Fitting a nanobody to a Campylobacter concisus periplasmic protein

How can a binder cover greasy side chains without stranding the charged ones beside them? This site, on a periplasmic protein from Campylobacter concisus (possibly a single domain), mixes both across strands and loops. All structures and binding effects here are computed, not measured.

Target: MNKIRFLVMLLFIVCSTYAKDINLTGFYKNEPCNISIEITKNTNKAKYFYKIVDNNQTKSQGYISSIKSNGEGEFYIKFKKIDGMYENGSIVIQNYGNSMNEYNHFEDCDSKYLKFDK

Starting nanobody: QVQLVETGGGSVQAGDSLTLSCAASERPFLLVEVGWYRQVPGKEREPVAALIIINGKTNYADSVEGRFTISRDNAKNTMYLRMSSLKPEDTAVYYCAAILLIGSNPPKYYWGQGTQVTVSS

A model of the two together, with the target as the first chain:
């Protein structure tokens, strides 16, 4: 007999002192689709610059226009028209939508969500 | 392995409200989407609502938009579907789903076992 267990999560209030600075700089790669994101920081402008390359062709580049904390270590990032999320050293992009909201960013890539690692 | 458990189903009258809960056994690693699906016997499982983690936006099926609200409580590893103005055609087994990325592999879906919602006219 398989029982489904309810896990009663202990709610503990932690006053997180880390409104910490994240460092987005680096080279992030999705190997299966051969897509990369390079992020550098322009010290003169105190802004991040990104470059997304799709199979050796620049797909998008520019200054990151928005970085917003989602709480709990998740950060929304906008690469112009492409939404991403930074979490735990990785960047994730939704490549295409669903039947309730259709779109497609990297048409030669079959994965719905793309994880980019350093 | 993440396990999802739905609760809150039951029998109600048309026009009533009902809130479904979906509790996760642990915080999933790279969680990218959560959602609710429903299935009527003899039909395919269909999407009802989705919360896109990477941008915080929600999507709804046309048949439920304006009546259903998906939400998530990260601290409790629980997501919800608040259903109002219920109709007999909302009668179905409701499943919660979570989509995780594990490495570079295609996204993996995790499903609950389902909870029955029955709406009488």
């Amino acid at each position: 007999m398989n029982k489904i267990r309810f896990l009663v999560m202990l709610l503990f209030i932690v006053c997180s002192t880390y409104a910490k600075d994240i460092n987005l700089t680096g080279f992030y790669k999705n190997e299966p689709c051969n897509i990369s994101i390079e992020i550098t920081k322009n010290t003169n402008k105190a802004k991040y610059f990104y470059k997304i390359v799709d199979n050796n062709q620049t797909k998008s580049q520019g200054y990151i226009s928005s970085i917003k904390s989602n709480g709990e270590g998740e950060f929304y990032i906008k690469f112009k028209k492409i939404d991403g999320m930074y979490e735990n050293g990785s960047i994730v992009i939704q490549n295409y939508g669903n039947s309730m909201n259709e779109y497609n960013h990297f048409e030669d890539c079959d994965s719905k969500y793309l994880k980019f690692d350093k | 392995q993440v396990q999802l458990v739905e609760t809150g189903g039951g029998s109600v009258q048309a026009g009533d409200s009902l809130t479904l809960s979906c509790a996760a056994s642990e915080r999933p690693f790279l969680l990218v989407e959560v959602g609710w699906y429903r299935q009527v016997p003899g039909k395919e499982r269909e999407p009802v609502a989705a919360l896109i983690i990477i941008n915080g936006k929600t999507n709804y099926a046309d048949s439920v938009e304006g009546r259903f609200t998906i939400s998530r409580d990260n601290a409790k590893n629980t997501m919800y579907l608040r259903m109002s103005s219920l109709k007999p055609e909302d009668t179905a087994v409701y499943y919660c789903a979570a989509i995780l990325l594990i490495g570079s592999n295609p996204p993996k879906y995790y499903w609950g076992q389902g909870t029955q919602v029955t709406v009488s006219s």

Numbering is sequential along each chain, not by an antibody scheme. Each design makes substitutions in the binding loops (CDRs) of the best nanobody so far, the incumbent. They come in pairs, so individual explanations are inferences.

Problem. What do S104D and P106L, both in CDR3, do to the starting design?

Solution. The modelled interface improves, and both carry forward. Asp104 keeps serine's contact with target Pro32 and adds a backbone-to-backbone hydrogen bond with Lys115, despite nearing the like-charged Asp117. Binder Asn105 gains a bond to target Asn30. Leu106, like the proline, makes no steady contact but may alter the loop's shape.

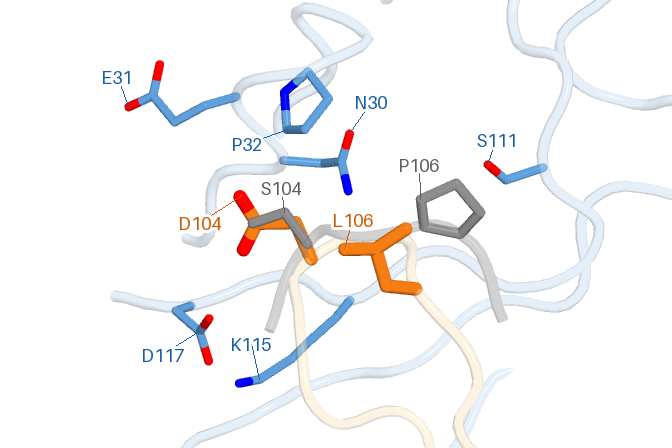
S104D and P106L near target Pro32, Lys115 and Asp117, with old side chains gray, new ones orange and target residues blue. Throughout, dashed lines are the polar contacts of just the one model drawn; the text follows the consensus of the predictions, so the two can differ.

Problem. How do L101I and D104R in CDR3 compare?

Solution. They are expected to reduce affinity. Arg104 forms a salt bridge with target Asp117 but gives up Pro32 and the Lys115 backbone bond, while Ile101 loses leucine's contact with target Tyr113. The pose shifts, and charge pairing apparently cannot compensate.

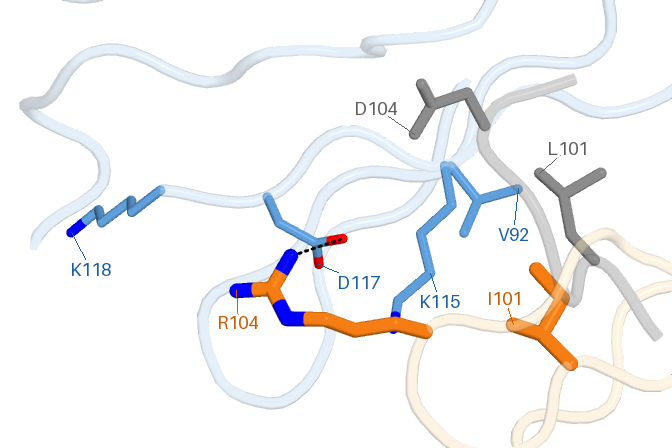
D104R and L101I near target Val92, Lys115 and Asp117, with the old binder laid onto the new pose.

Problem. What follows from I53K and N59Q in CDR2?

Solution. The modelled interface deteriorates. Lys53 replaces a glancing contact with a salt bridge to target Glu74, but the longer Gln59 trades a hydrogen bond with target Asn98 for contact with Met100. An exposed salt bridge may earn too little to cover the loss.

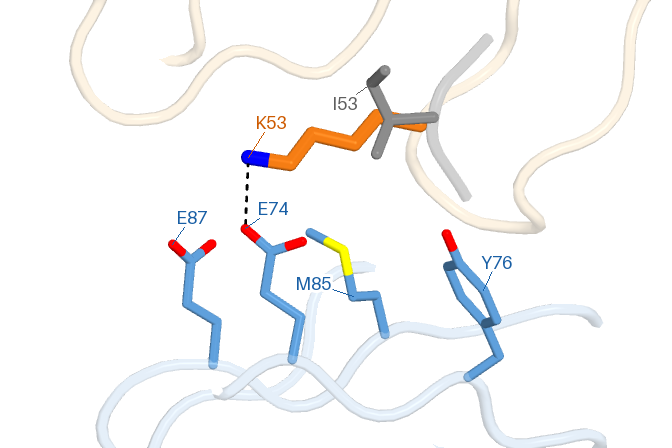
I53K near target Glu74, Tyr76 and Met85.

Problem. How does CDR1 take P28L and L31M?

Solution. The design is far less likely to bind, by the model, which cannot place it reliably. The original residues only graze target Glu87 and Met85, so contacts do not explain this. They may instead support the loop's shape.

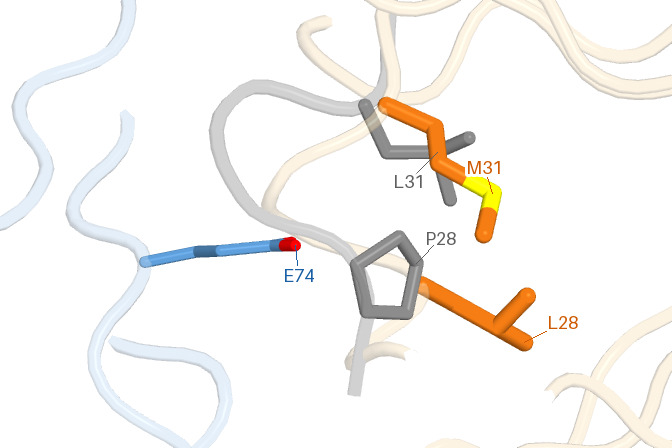
P28L and L31M near target Glu74, superimposed on the earlier pose.

Problem. What happens with I54P in CDR2 and L101V in CDR3?

Solution. The modelled interface deteriorates sharply. Ile54 lies across target Asp83, Gly84, Met85, Val92, Gln94 and Tyr113, a patch proline only skims. The shorter Val101 loses target Val92, and binder Asn55 loses its hydrogen bonds. Both substitutions seem to uncover nonpolar surface.

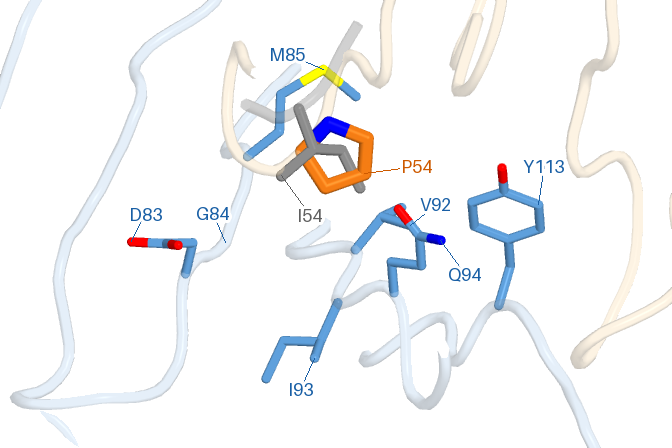
I54P near target Met85, Val92 and Tyr113.

Problem. What is the effect of I53L in CDR2 with P107I in CDR3?

Solution. The pair is expected to enhance affinity and joins the incumbent. Pro107 has no steady contact in the preceding incumbent, whereas Ile107 rests against target Lys112 and Tyr113, plausibly covering more nonpolar surface. Leu53 remains peripheral. The pose also shifts, so credit is uncertain.

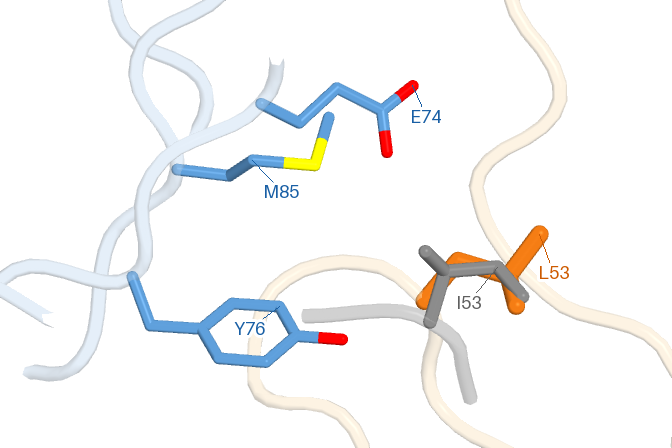
I53L near target Glu74, Tyr76 and Met85.

Problem. How do N55Y and N59F in CDR2 fare?

Solution. Binding becomes much less likely, by the model. Tyr55 hydrogen-bonds to target Gln94 but drops asparagine's bond to Asp83. Phe59 cannot keep the bond to target Asn98 and also loses Met100. Small amides appear to suit this polar edge better than rings.

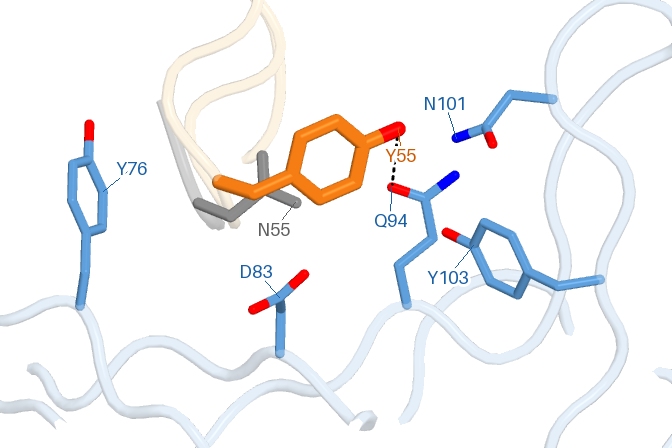
N55Y near target Asp83 and Gln94.

Problem. What do L101Q and G103Y do in CDR3?

Solution. The modelled interface deteriorates greatly, leaving no trustworthy pose. Glutamine puts a polar group where leucine meets target Val92, Tyr113 and Lys115. Tyrosine adds bulk where glycine brushes Lys115. Either could be responsible.

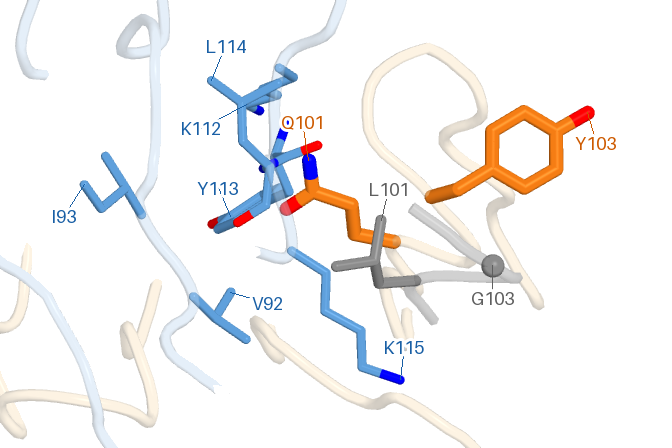
L101Q and G103Y near target Val92, Tyr113 and Lys115, superimposed on the earlier pose.

Problem. What comes of E33D in CDR1 with I52N in CDR2?

Solution. A large reduction in affinity is expected. Asp33 keeps the charge but, one carbon shorter, loses glutamate's salt bridge to target Lys112 and hydrogen bond to Tyr113. Asn52 gains a bond to target Gln94, yet reach at position 33 probably matters more.

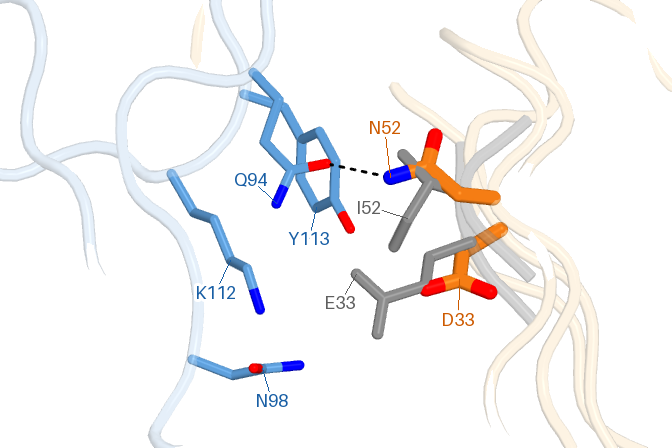
E33D and I52N near target Gln94, Lys112 and Tyr113.

Problem. How do V32H in CDR1 and G103A in CDR3 perform?

Solution. By the model, this design is far less likely to bind. His32 keeps valine's contact with target Tyr113, adds Val92 and hydrogen-bonds to Glu87. However, Ala103 makes no steady contact, and binder Asp104 loses a backbone bond to target Asn30. The added bulk may disturb both loops.

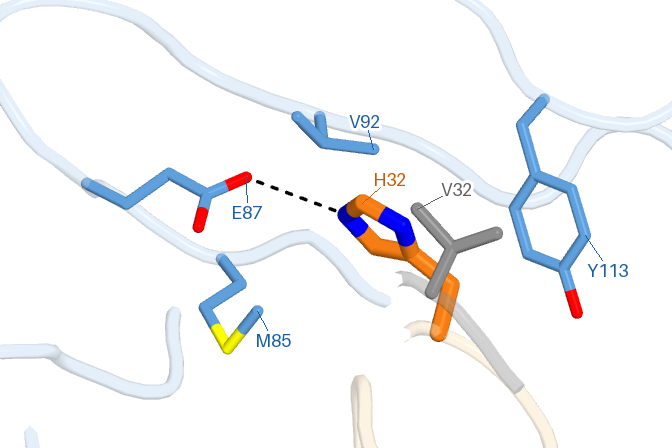
V32H near target Glu87, Val92 and Tyr113.

Problem. What about I52F and G56L in CDR2?

Solution. The modelled interface deteriorates. Neither larger side chain makes more than fleeting contact, while binder Glu33 loses its salt bridge to target Lys112 and binder Asn55 its bond to target Asp83. Replacing the flexible glycine may strain the loop.

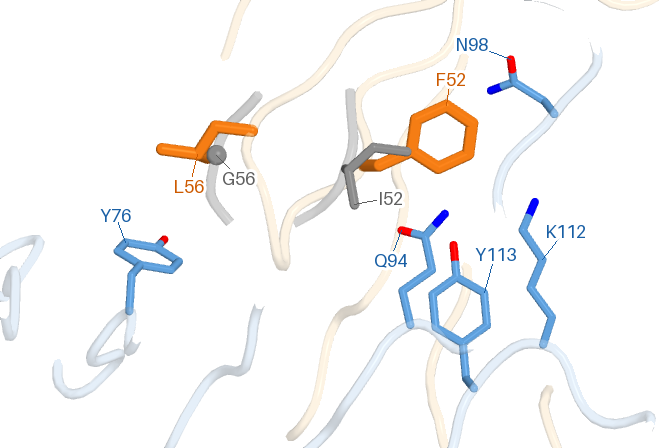
I52F and G56L near target Tyr76, Gln94 and Tyr113.

Problem. What results from V32I in CDR1 and N55K in CDR2?

Solution. Expected affinity falls steeply. Lys55 touches target Asp83 but neither keeps asparagine's hydrogen bond nor forms a salt bridge. Ile32 still meets target Tyr113, but the pose shifts and binder Glu33 loses its bonds to target Lys112 and Tyr113.

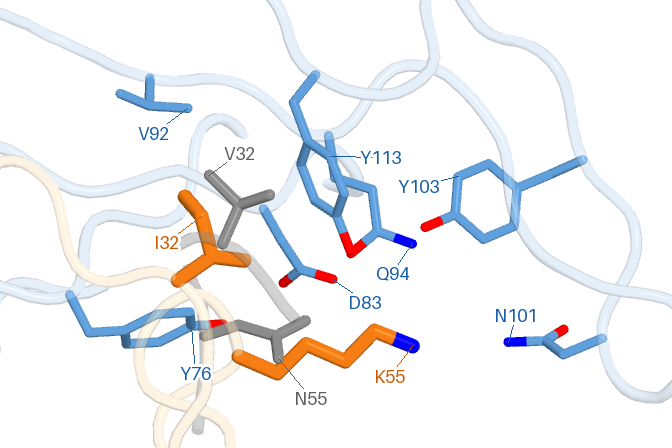
N55K and V32I near target Asp83, Val92 and Tyr113.

Problem. How do L30G in CDR1 and D104L in CDR3 compare?

Solution. The modelled interface improves, making this the incumbent. Gly30 surrenders leucine's contact with target Lys115, but Leu104 now leans on that lysine while keeping Pro32 and the backbone bonds to Asn30 and Lys115. Removing the negative charge beside target Asp117 probably helps.

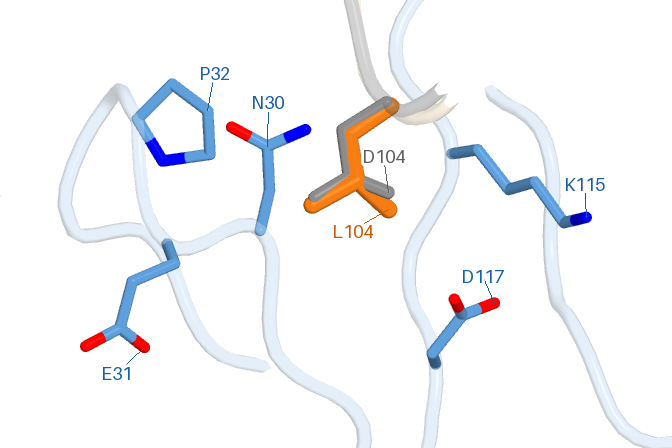
D104L near target Pro32, Lys115 and Asp117.

Problem. What do V32H in CDR1 and L53I in CDR2 produce?

Solution. Binding is far less likely, by the model, and the placement is unreliable. Ile53 merely restores a peripheral starting residue, so suspicion falls on histidine replacing the compact valine against target Tyr113.

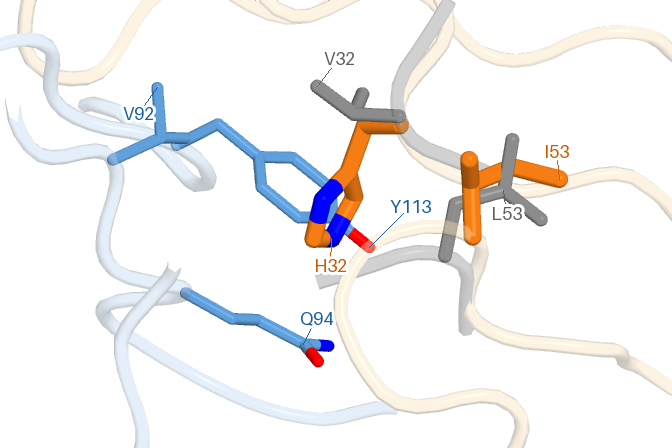
V32H and L53I near target Val92 and Tyr113, superimposed on the earlier pose.

Problem. What changes with I52F in CDR2 and L104Q in CDR3?

Solution. The modelled interface holds about level, and the incumbent stays. Phe52 touches target Gln94 as isoleucine does. Gln104 keeps leucine's contacts and adds hydrogen bonds to target Asp117 and nearby backbone, which may only repay the cost of shedding water.

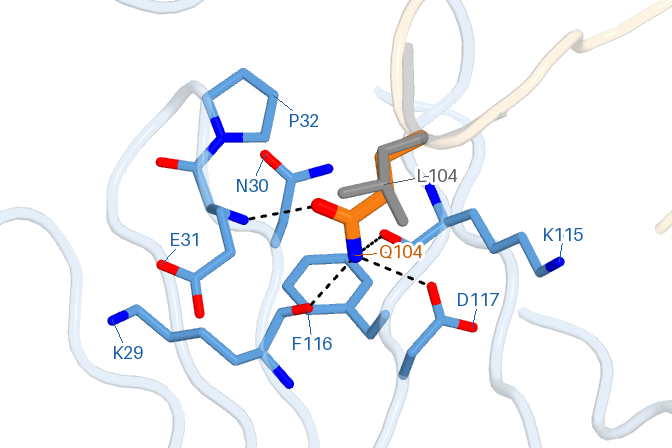
L104Q near target Asn30, Pro32, Lys115 and Asp117.

Problem. How does CDR2 take L53Y and N59Y?

Solution. The pair is expected to reduce affinity. Tyr53, like leucine, only grazes target Tyr76 and Met85. Tyr59 exchanges contact with target Met100 for a hydrogen bond to Asn101, and binder Ile107 loses target Lys112. The rings seem to add little useful contact.

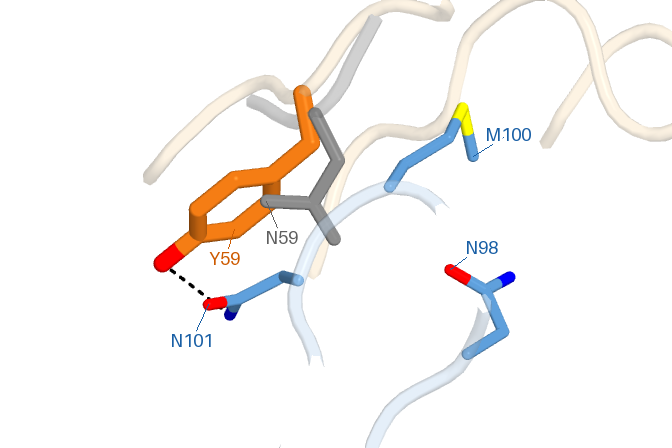
N59Y near target Asn98, Met100 and Asn101.

Problem. What follows from V32Y in CDR1 with N59F in CDR2?

Solution. The modelled interface deteriorates severely, with no dependable pose. Large rings replace small residues that meet target Tyr113 and Met100, respectively. Crowding is plausible, though new contacts cannot be read.

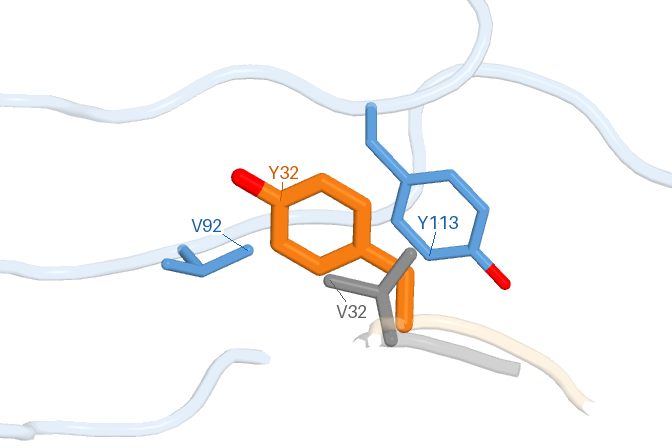
V32Y near target Val92 and Tyr113, superimposed on the earlier pose.

Problem. What is the effect of I54H and K57I in CDR2?

Solution. The design is less likely to bind, by the model. His54 contacts the polar target residues Asp83 and Gln94 in place of isoleucine's Gly84, Met85, Val92 and Tyr113. Ile57 removes a charge near target Lys78 but also forfeits lysine's salt bridge to Asp83.

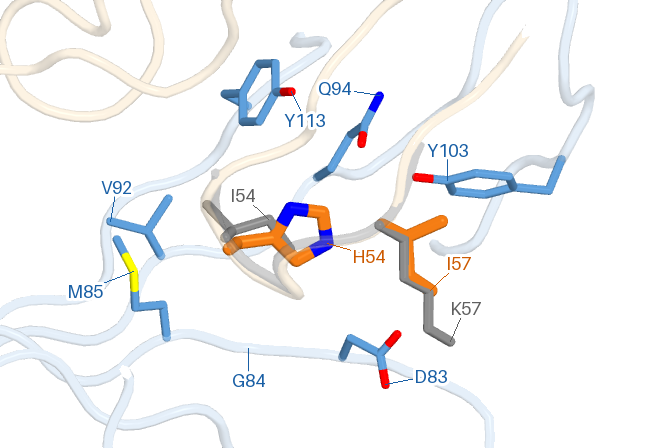
I54H and K57I near target Asp83, Met85, Val92 and Gln94.

The best design overall carries L30G, I53L, S104L, P106L and P107I. Its interface is confidently predicted, and it is far more likely to bind than the start, by the model.

Final nanobody: QVQLVETGGGSVQAGDSLTLSCAASERPFGLVEVGWYRQVPGKEREPVAALILINGKTNYADSVEGRFTISRDNAKNTMYLRMSSLKPEDTAVYYCAAILLIGLNLIKYYWGQGTQVTVSS

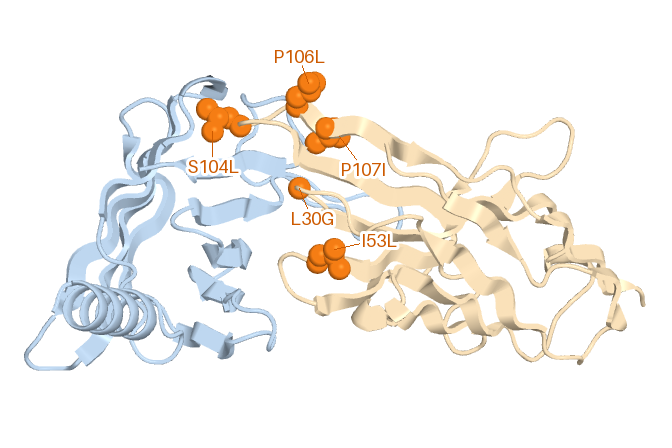
The final complex, with the target pale blue, the binder pale orange and side chains that differ from the start as orange spheres.

The predictions favor aliphatic side chains over the target's Met85, Val92 and Tyr113, supplied by binder Val32, Ile54, Leu101 and Ile107. Around them, they favor polar groups of the right length: binder Glu33 for target Lys112 and Tyr113, binder Asn55 and Lys57 for target Asp83, and a small amide at binder position 59 beside target Met100. Position 104 does best with an uncharged residue, leucine or glutamine, that preserves the backbone bonds to target Asn30 and Lys115.

With the caution that no substitution is tested alone, the predictions argue against enlarging binder Val32, Asn55 or Asn59, shortening Glu33, and replacing Ile54 or Leu101. They also discourage disturbing possible loop-shaping residues such as binder Pro28, Gly56 and Gly103, or buying a new salt bridge at the cost of established contacts.